Reading a minibinder interface on Wag31

The helical site on cell wall synthesis protein Wag31, from Pseudonocardiaceae, posed a problem of mixed chemistry. Acidic side chains, histidines and small nonpolar patches lay close together, so a binder had to cover the greasy surface without leaving nearby polar groups short of partners.

Target sequence: MALTADEVRNTDFPDSGFGRRGYAKQEVDTLLDRVVRTLSDEDDLTAAEVHHVQFGRPPIGKRGYDEKTVDEFLDRVEDTLLNRTGVTRGAHQVPAARDDSPTVTDAAPVGESVPQRADL

Starting sequence of the 64-residue minibinder: SPEEKMREFAERARKLLIEIARKSAEYLERQIKKGLSKEQIAENTREEPEVLRRQLLRIAEEVQ

Here is the predicted structure of the unmutated complex.
């Protein structure tokens, strides 16, 4: 079931358990802010970015968020973002958006006829 | 020393690269299990090199 921006906004994580430092809270919160904005079409966080995210440790003497709880929630975030690419971009909005791609295809190589080569 | 900092960067970058490869395989499997098409899975992988680049830059900043 897809997450909504409100569900992400209202999510709380417990502190890390006995003997564990957990994830740095500010780093987790920063990612979740991007998730909220992305679900509101105000940012472009990708499922790949969520899948590969790495969080630092909290400051010495402080506890971070519980790793397992954060990981499980981010799995739901990743699924939500993947569903958006499969539903909104795959079947109905060609992922390469042929009409839109030309404007983003790095027409920049227009200056290719003036190469700065070292080996001639 | 600059040499010690470069050595620390290289070690962390090496570990990052191995971990990203492992996570990329997981990401592939996850998408397969969700039933995404081969074309969509390939398209979604185009975002992964940028993840590596940003994480390497973060390591470089931290090793200052």
């Amino acid at each position: 079931m897809a997450l909504t921006a409100d569900e992400v906004r209202n999510t709380d994580f417990p502190d890390s358990g006995f003997g564990r430092r957990g994830y740095a809270k500010q780093e987790v919160d920063t990612l979740l802010d991007r998730v909220v904005r992305t679900l509101s079409d105000e940012d472009d966080l990708t499922a790949a970015e969520v899948h590969h995210v790495q969080f630092g440790r909290p400051p010495i003497g402080k506890r971070g968020y519980d790793e397992k709880t954060v990981d499980e929630f981010l799995d739901r975030v990743e699924d939500t973002l993947l569903n958006r690419t499969g539903v909104t971009r795959g079947a109905h909005q060609v992922p390469a958006a042929r009409d839109d791609s030309p404007t983003v295809t790095d027409a920049a190589p227009v200056g290719e006829s003036v190469p700065q080569r070292a080996d001639l | 020393s600059p040499e010690e900092k470069m050595r620390e960067f290289a070690e962390r970058a090496r570990k990052l690269l191995i971990e990203i490869a492992r996570k990329s395989a997981e990401y592939l499997e996850r998408q397969i299990k969700k039933g995404l098409s081969k074309e969509q899975i390939a398209e979604n992988t185009r975002e992964e090199p940028e993840v590596l680049r940003r994480q390497l830059l973060r390591i470089a900043e931290e090793v200052q």

All structures and outcomes here were computer predictions, based on a model's assessment of the interface, and none was measured.

At the start, the binder's first helix set Lys23 against the target's His51 and His52, Tyr27 against a patch running from Ala47 to Leu82, and Arg30 against Asp75, Glu78 and Asp79. Its second helix met the target's Thr46, Glu49 and His52. Each round edited the running best, initially this starting design.

Round 1. K23H and R30K, both in the first helix, were together predicted to bind far worse. The binder's His23 kept a main-chain hydrogen bond to target His51, but lost lysine's bond to that residue's backbone and its packing against both histidines. Lys30 retained the salt bridges to the target's acidic cluster. This round alone could not separate the edits, and neither was kept.

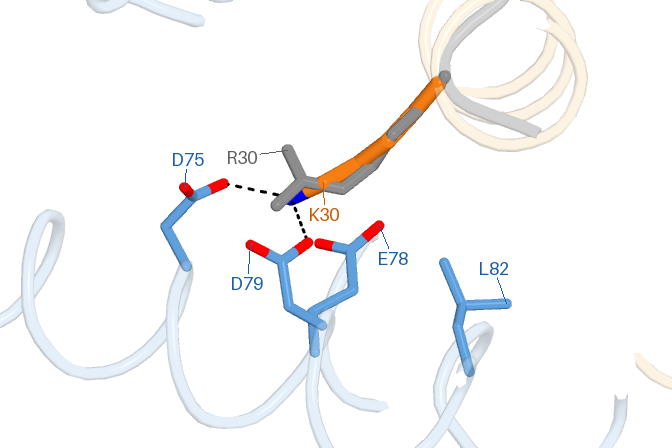
R30K beside target Asp75, Glu78, Asp79 and Leu82, with the old side chain gray, the new one orange and target residues blue. Here and below, any dashes link polar atoms that lie close in one sampled model; the text goes by what most predictions agree on, which may be fewer bonds.

Round 2. E47F, in the second helix, sharply reduced predicted binding and was dropped. The binder's Glu47 had rested against target Thr46 and hydrogen-bonded to it, whereas the variant could not be placed reliably. A bulky aromatic ring may have been a poor fit beside this small polar residue.

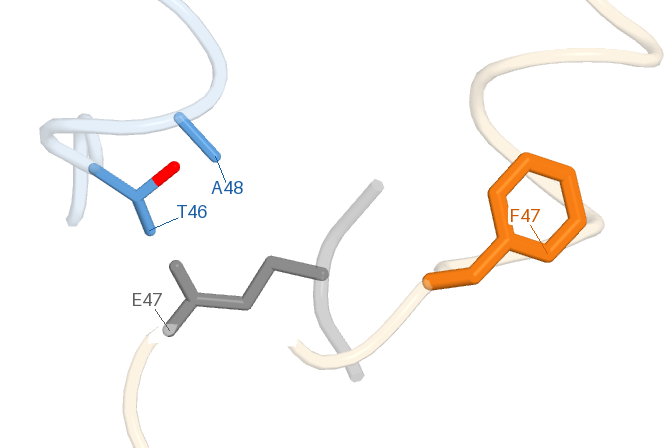
E47F laid onto the earlier pose, near target Thr46 and Ala48.

Round 3. With K23V, the design was predicted to bind far more weakly, and the edit was discarded. No dependable binding arrangement emerged. Valine, short and branched, presumably could neither reach along the target's His51 and His52 nor replace lysine's hydrogen bond to the His51 backbone.

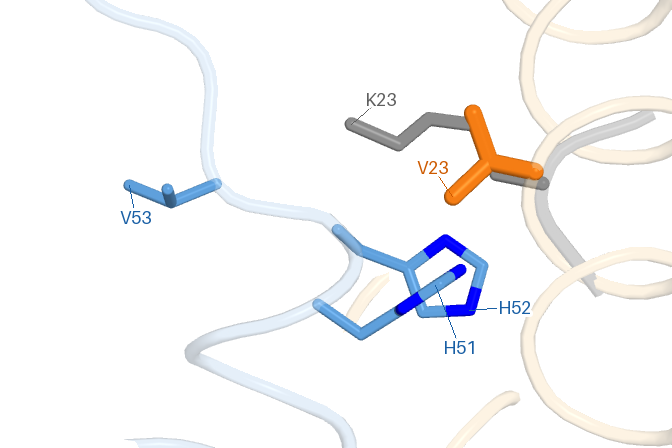
K23V overlaid on the earlier pose, with target His51, His52 and Val53.

Round 4. R30K alone left predicted binding essentially unchanged, and Arg30 stayed. Although the binder shifted, lysine preserved the salt bridges to target Asp75, Glu78 and Asp79 and the hydrogen bond to the Asp75 backbone. Either positive side chain seemed to serve, which pointed to K23H as the likely source of the loss in round 1.

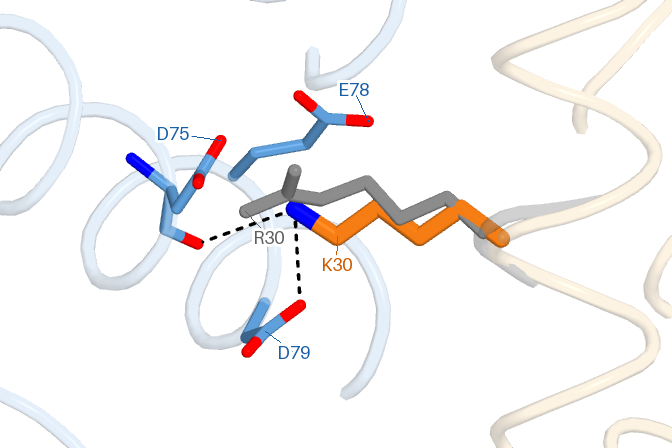
R30K facing target Asp75, Glu78 and Asp79.

Round 5. Y27V and K34Y, both in the first helix, reduced predicted binding and were set aside. The binder's Tyr27 had covered target Ala47, Ala48, His51, Glu78 and Leu82, while Lys34 had met Asp79, Leu82 and Asn83. The variant docked differently, with Val27 on target Pro58 and Pro59, and Tyr34 on target Glu27 and Thr30. Removing the central ring may have unseated the helix, but neither edit was tested alone.

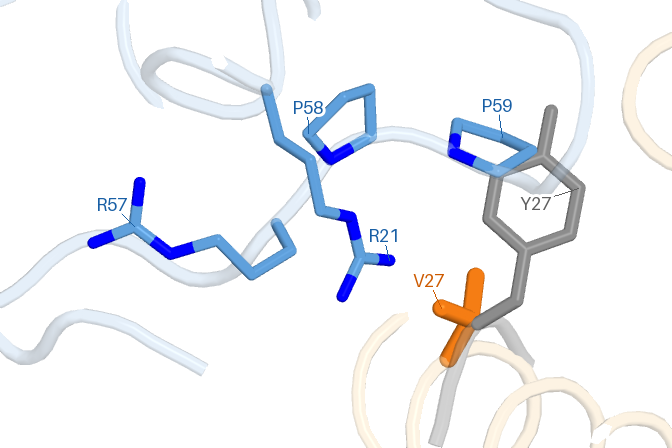
Y27V in the variant's pose, near target Arg21, Arg57, Pro58 and Pro59.

Round 6. K23L was predicted to bind far worse and was not retained. The model found no convincing placement for it. Leucine offered more hydrocarbon than valine, yet still nothing to donate to the target's His51 backbone. Taken with histidine and valine, it suggested that position 23 needed both lysine's reach and its amino tip.

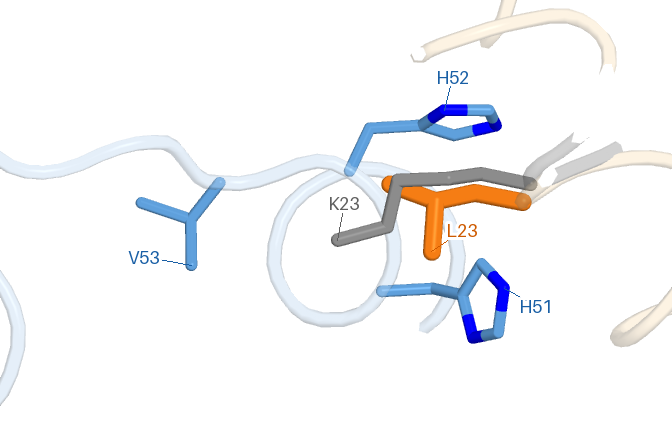
K23L laid onto the earlier pose, beside target His51, His52 and Val53.

Round 7. After S24N, in the first helix, predicted binding was greatly reduced, so serine stayed. The binder's Ser24 had only grazed target His52. Asparagine hydrogen-bonded to that histidine, but the bond from binder Glu48 to the same residue disappeared. The new contact may have displaced a more useful one.

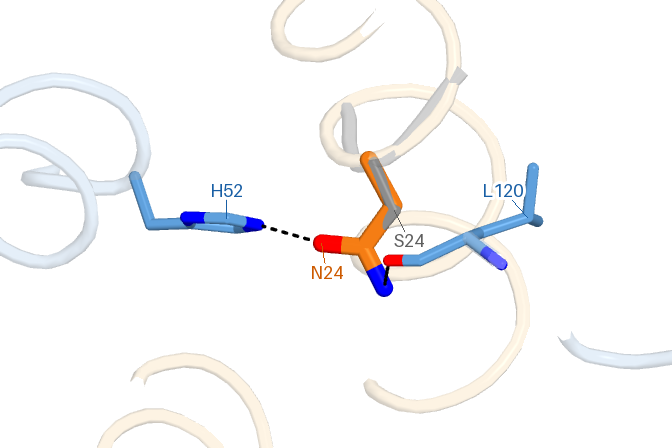
S24N with target His52 and Leu120.

Round 8. S24W and Q40S, one in each helix, gave a design predicted to bind far more weakly, and both were dropped. The original residues had just brushed target His52 and Gly90, respectively, and the variant had no trustworthy pose. Crowding by tryptophan near His52 was plausible, though its effect could not be separated from that of Q40S.

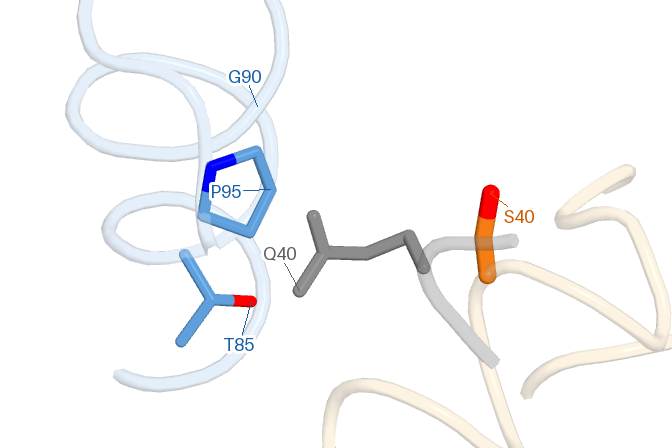
Q40S overlaid on the earlier pose, with target Thr85, Gly90 and Pro95.

Round 9. A25P with Y27F was predicted to bind much worse, and the pair was rejected. The binder's Ala25 had made no lasting contact with the target, and the variant's placement was too uncertain to interpret. Proline lacks the backbone hydrogen that a helix relies on, so distortion of the first helix was a reasonable suspicion.

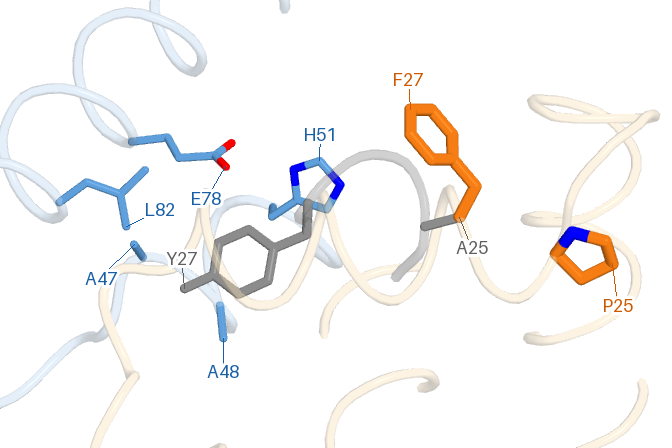
Y27F and A25P laid onto the earlier pose, with target Ala47, Ala48, His51, Glu78 and Leu82.

Round 10. Y27F alone improved predicted binding and became part of the running best. Phenylalanine gave up tyrosine's hydrogen bond to the target's Ala48 backbone but still covered Ala47, Ala48, His51, Glu78 and Leu82. Binder Leu36 and Asn44 also settled against target Leu82, with Asn44 reaching Thr85. The patch apparently preferred a ring without a hydroxyl, and the result implicated proline in round 9.

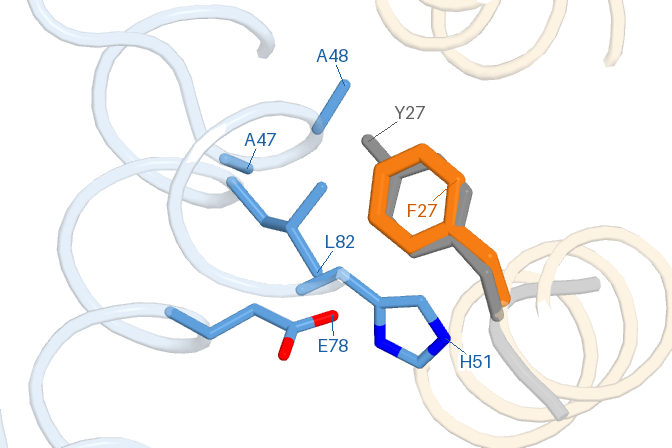
Y27F among target Ala47, Ala48, His51, Glu78 and Leu82.

Round 11. K34Q and E47P, made on the Phe27 design, greatly reduced predicted binding and were not kept. In the running best, Lys34 lay against target Asp79 and Leu82, with a salt bridge to Asp79 and a hydrogen bond to Asn83. Gln34 only hydrogen-bonded to Asp79, and Pro47 lost touch with target Thr46. The binder shifted, and its Arg54 lost a salt bridge to target Glu49. Proline may have disturbed the second helix, although either edit could have contributed.

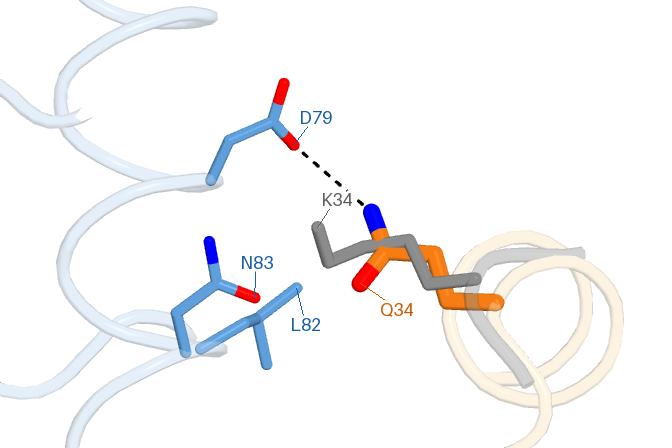
K34Q beside target Asp79, Leu82 and Asn83.

Round 12. I20F, in the first helix, was predicted to bind more tightly and was carried forward. The binder's Ile20 had scarcely reached target His52, whereas Phe20 lay against it. The larger, flat side chain probably supplied a better surface for the histidine ring without competing for its hydrogen bonds.

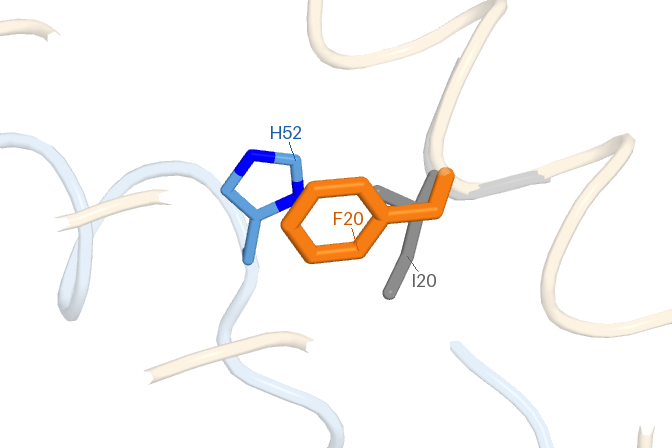
I20F next to target His52.

Round 13. With K34M and E47Q, the design was predicted to bind better, and both edits joined the running best. Met34 kept the packing against target Asp79 and Leu82 while giving up lysine's polar bonds, and Gln47 still rested on target Thr46. A main-chain hydrogen bond from binder Phe27 to target His51, which came and went between models, was absent. Methionine may have suited the nonpolar Leu82, or removing glutamate's charge may have helped near an acidic surface, but neither effect was isolated.

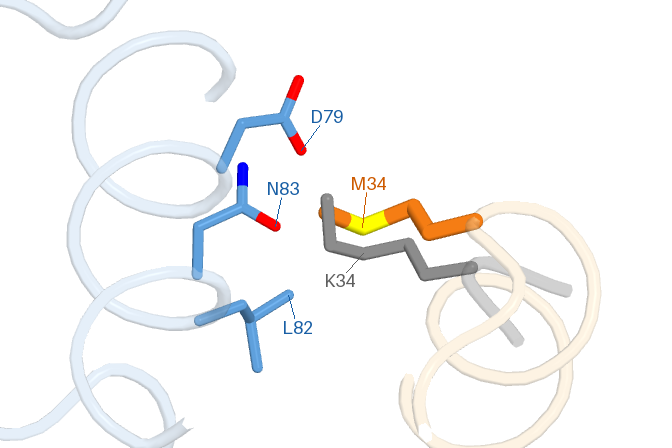
K34M beside target Asp79, Leu82 and Asn83.

Round 14. Q47A made no appreciable difference to predicted binding, so Gln47 remained. The pose moved, but alanine still touched target Thr46. A long polar side chain therefore seemed dispensable here, suggesting that phenylalanine's difficulty in round 2 had come from its bulk.

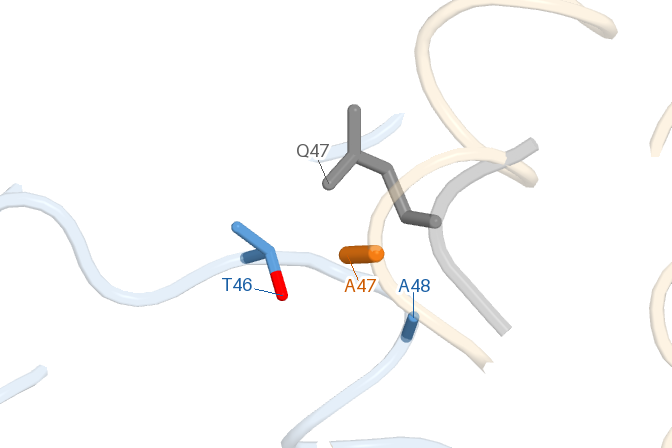
Q47A near target Thr46 and Ala48.

Round 15. R58Y, late in the second helix, was predicted to bind about equally well and was not adopted. The binder's Arg58 had hydrogen-bonded to the target's Val114 backbone and leaned on Gln116, while tyrosine merely skimmed Val110. Binder Glu48 also stopped packing against target His52. These contacts apparently contributed little.

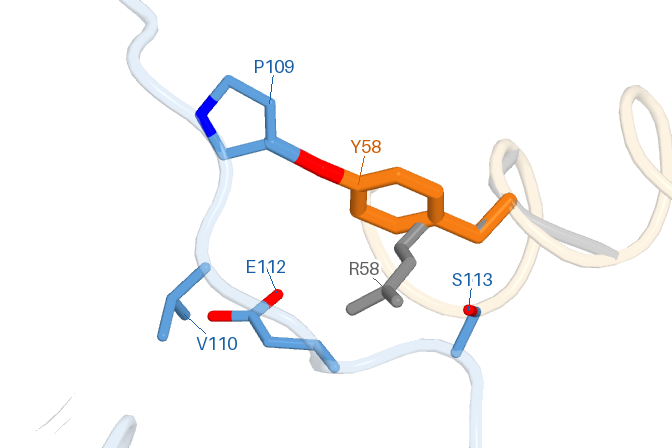
R58Y with target Pro109, Val110, Glu112 and Ser113.

Round 16. After E19Q, in the first helix, predicted binding was about the same, and Glu19 stayed. That glutamate had sat near the similarly charged target Asp119, whereas glutamine lightly touched target Gln54 in a shifted pose. Removing the apparent repulsion brought no clear gain, perhaps because water already screened it.

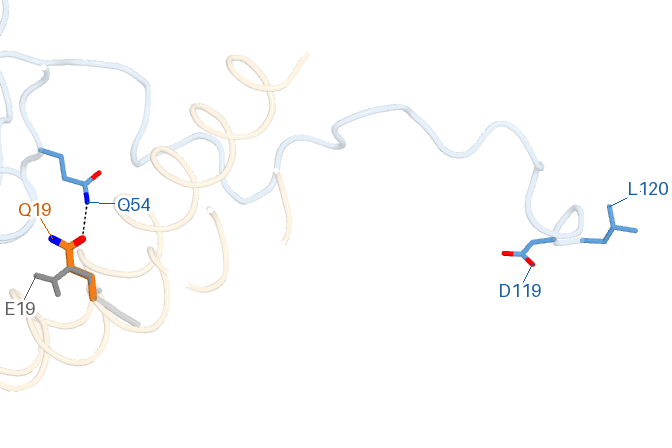
E19Q with target Gln54, Asp119 and Leu120.

The overall best was the design from round 13, carrying I20F, Y27F, K34M and E47Q. It was predicted to bind far better than the start, and its interface was modelled with confidence.

Final sequence: SPEEKMREFAERARKLLIEFARKSAEFLERQIKMGLSKEQIAENTRQEPEVLRRQLLRIAEEVQ

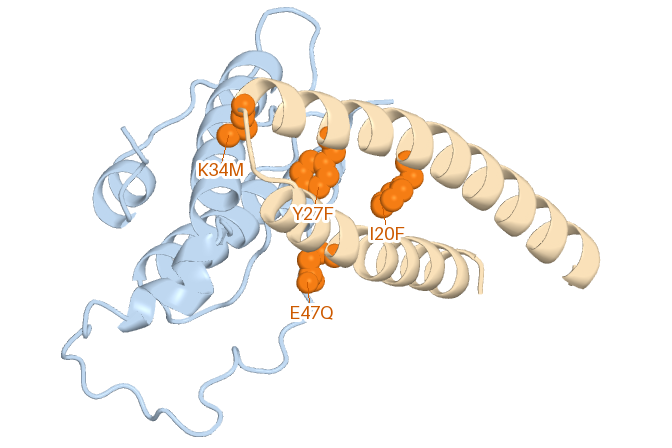
The whole final complex, with the target pale blue, the binder pale orange and side chains that differ from the start as orange spheres.

The predictions favored an interface carried largely by the binder's first helix. They called for lysine at position 23 to reach the target's His51 backbone, phenylalanine at 20 against His52, and phenylalanine at 27 across the patch from Ala47 to Leu82. Either arginine or lysine at 30 matched the target's acidic cluster. Methionine at 34, beside target Leu82, was favored in combination with glutamine at 47, where alanine then served about as well. On the second helix, binder Glu48 bonded to target His52 and Arg54 paired with Glu49, though neither was edited, while positions 19 and 58 tolerated the changes tried.

The predictions argued against shorter replacements for Lys23, larger side chains at 24 and a bulky ring at 47. With less certainty, since these edits came in pairs, they also disfavored losing the ring at 27 or placing proline in either helix.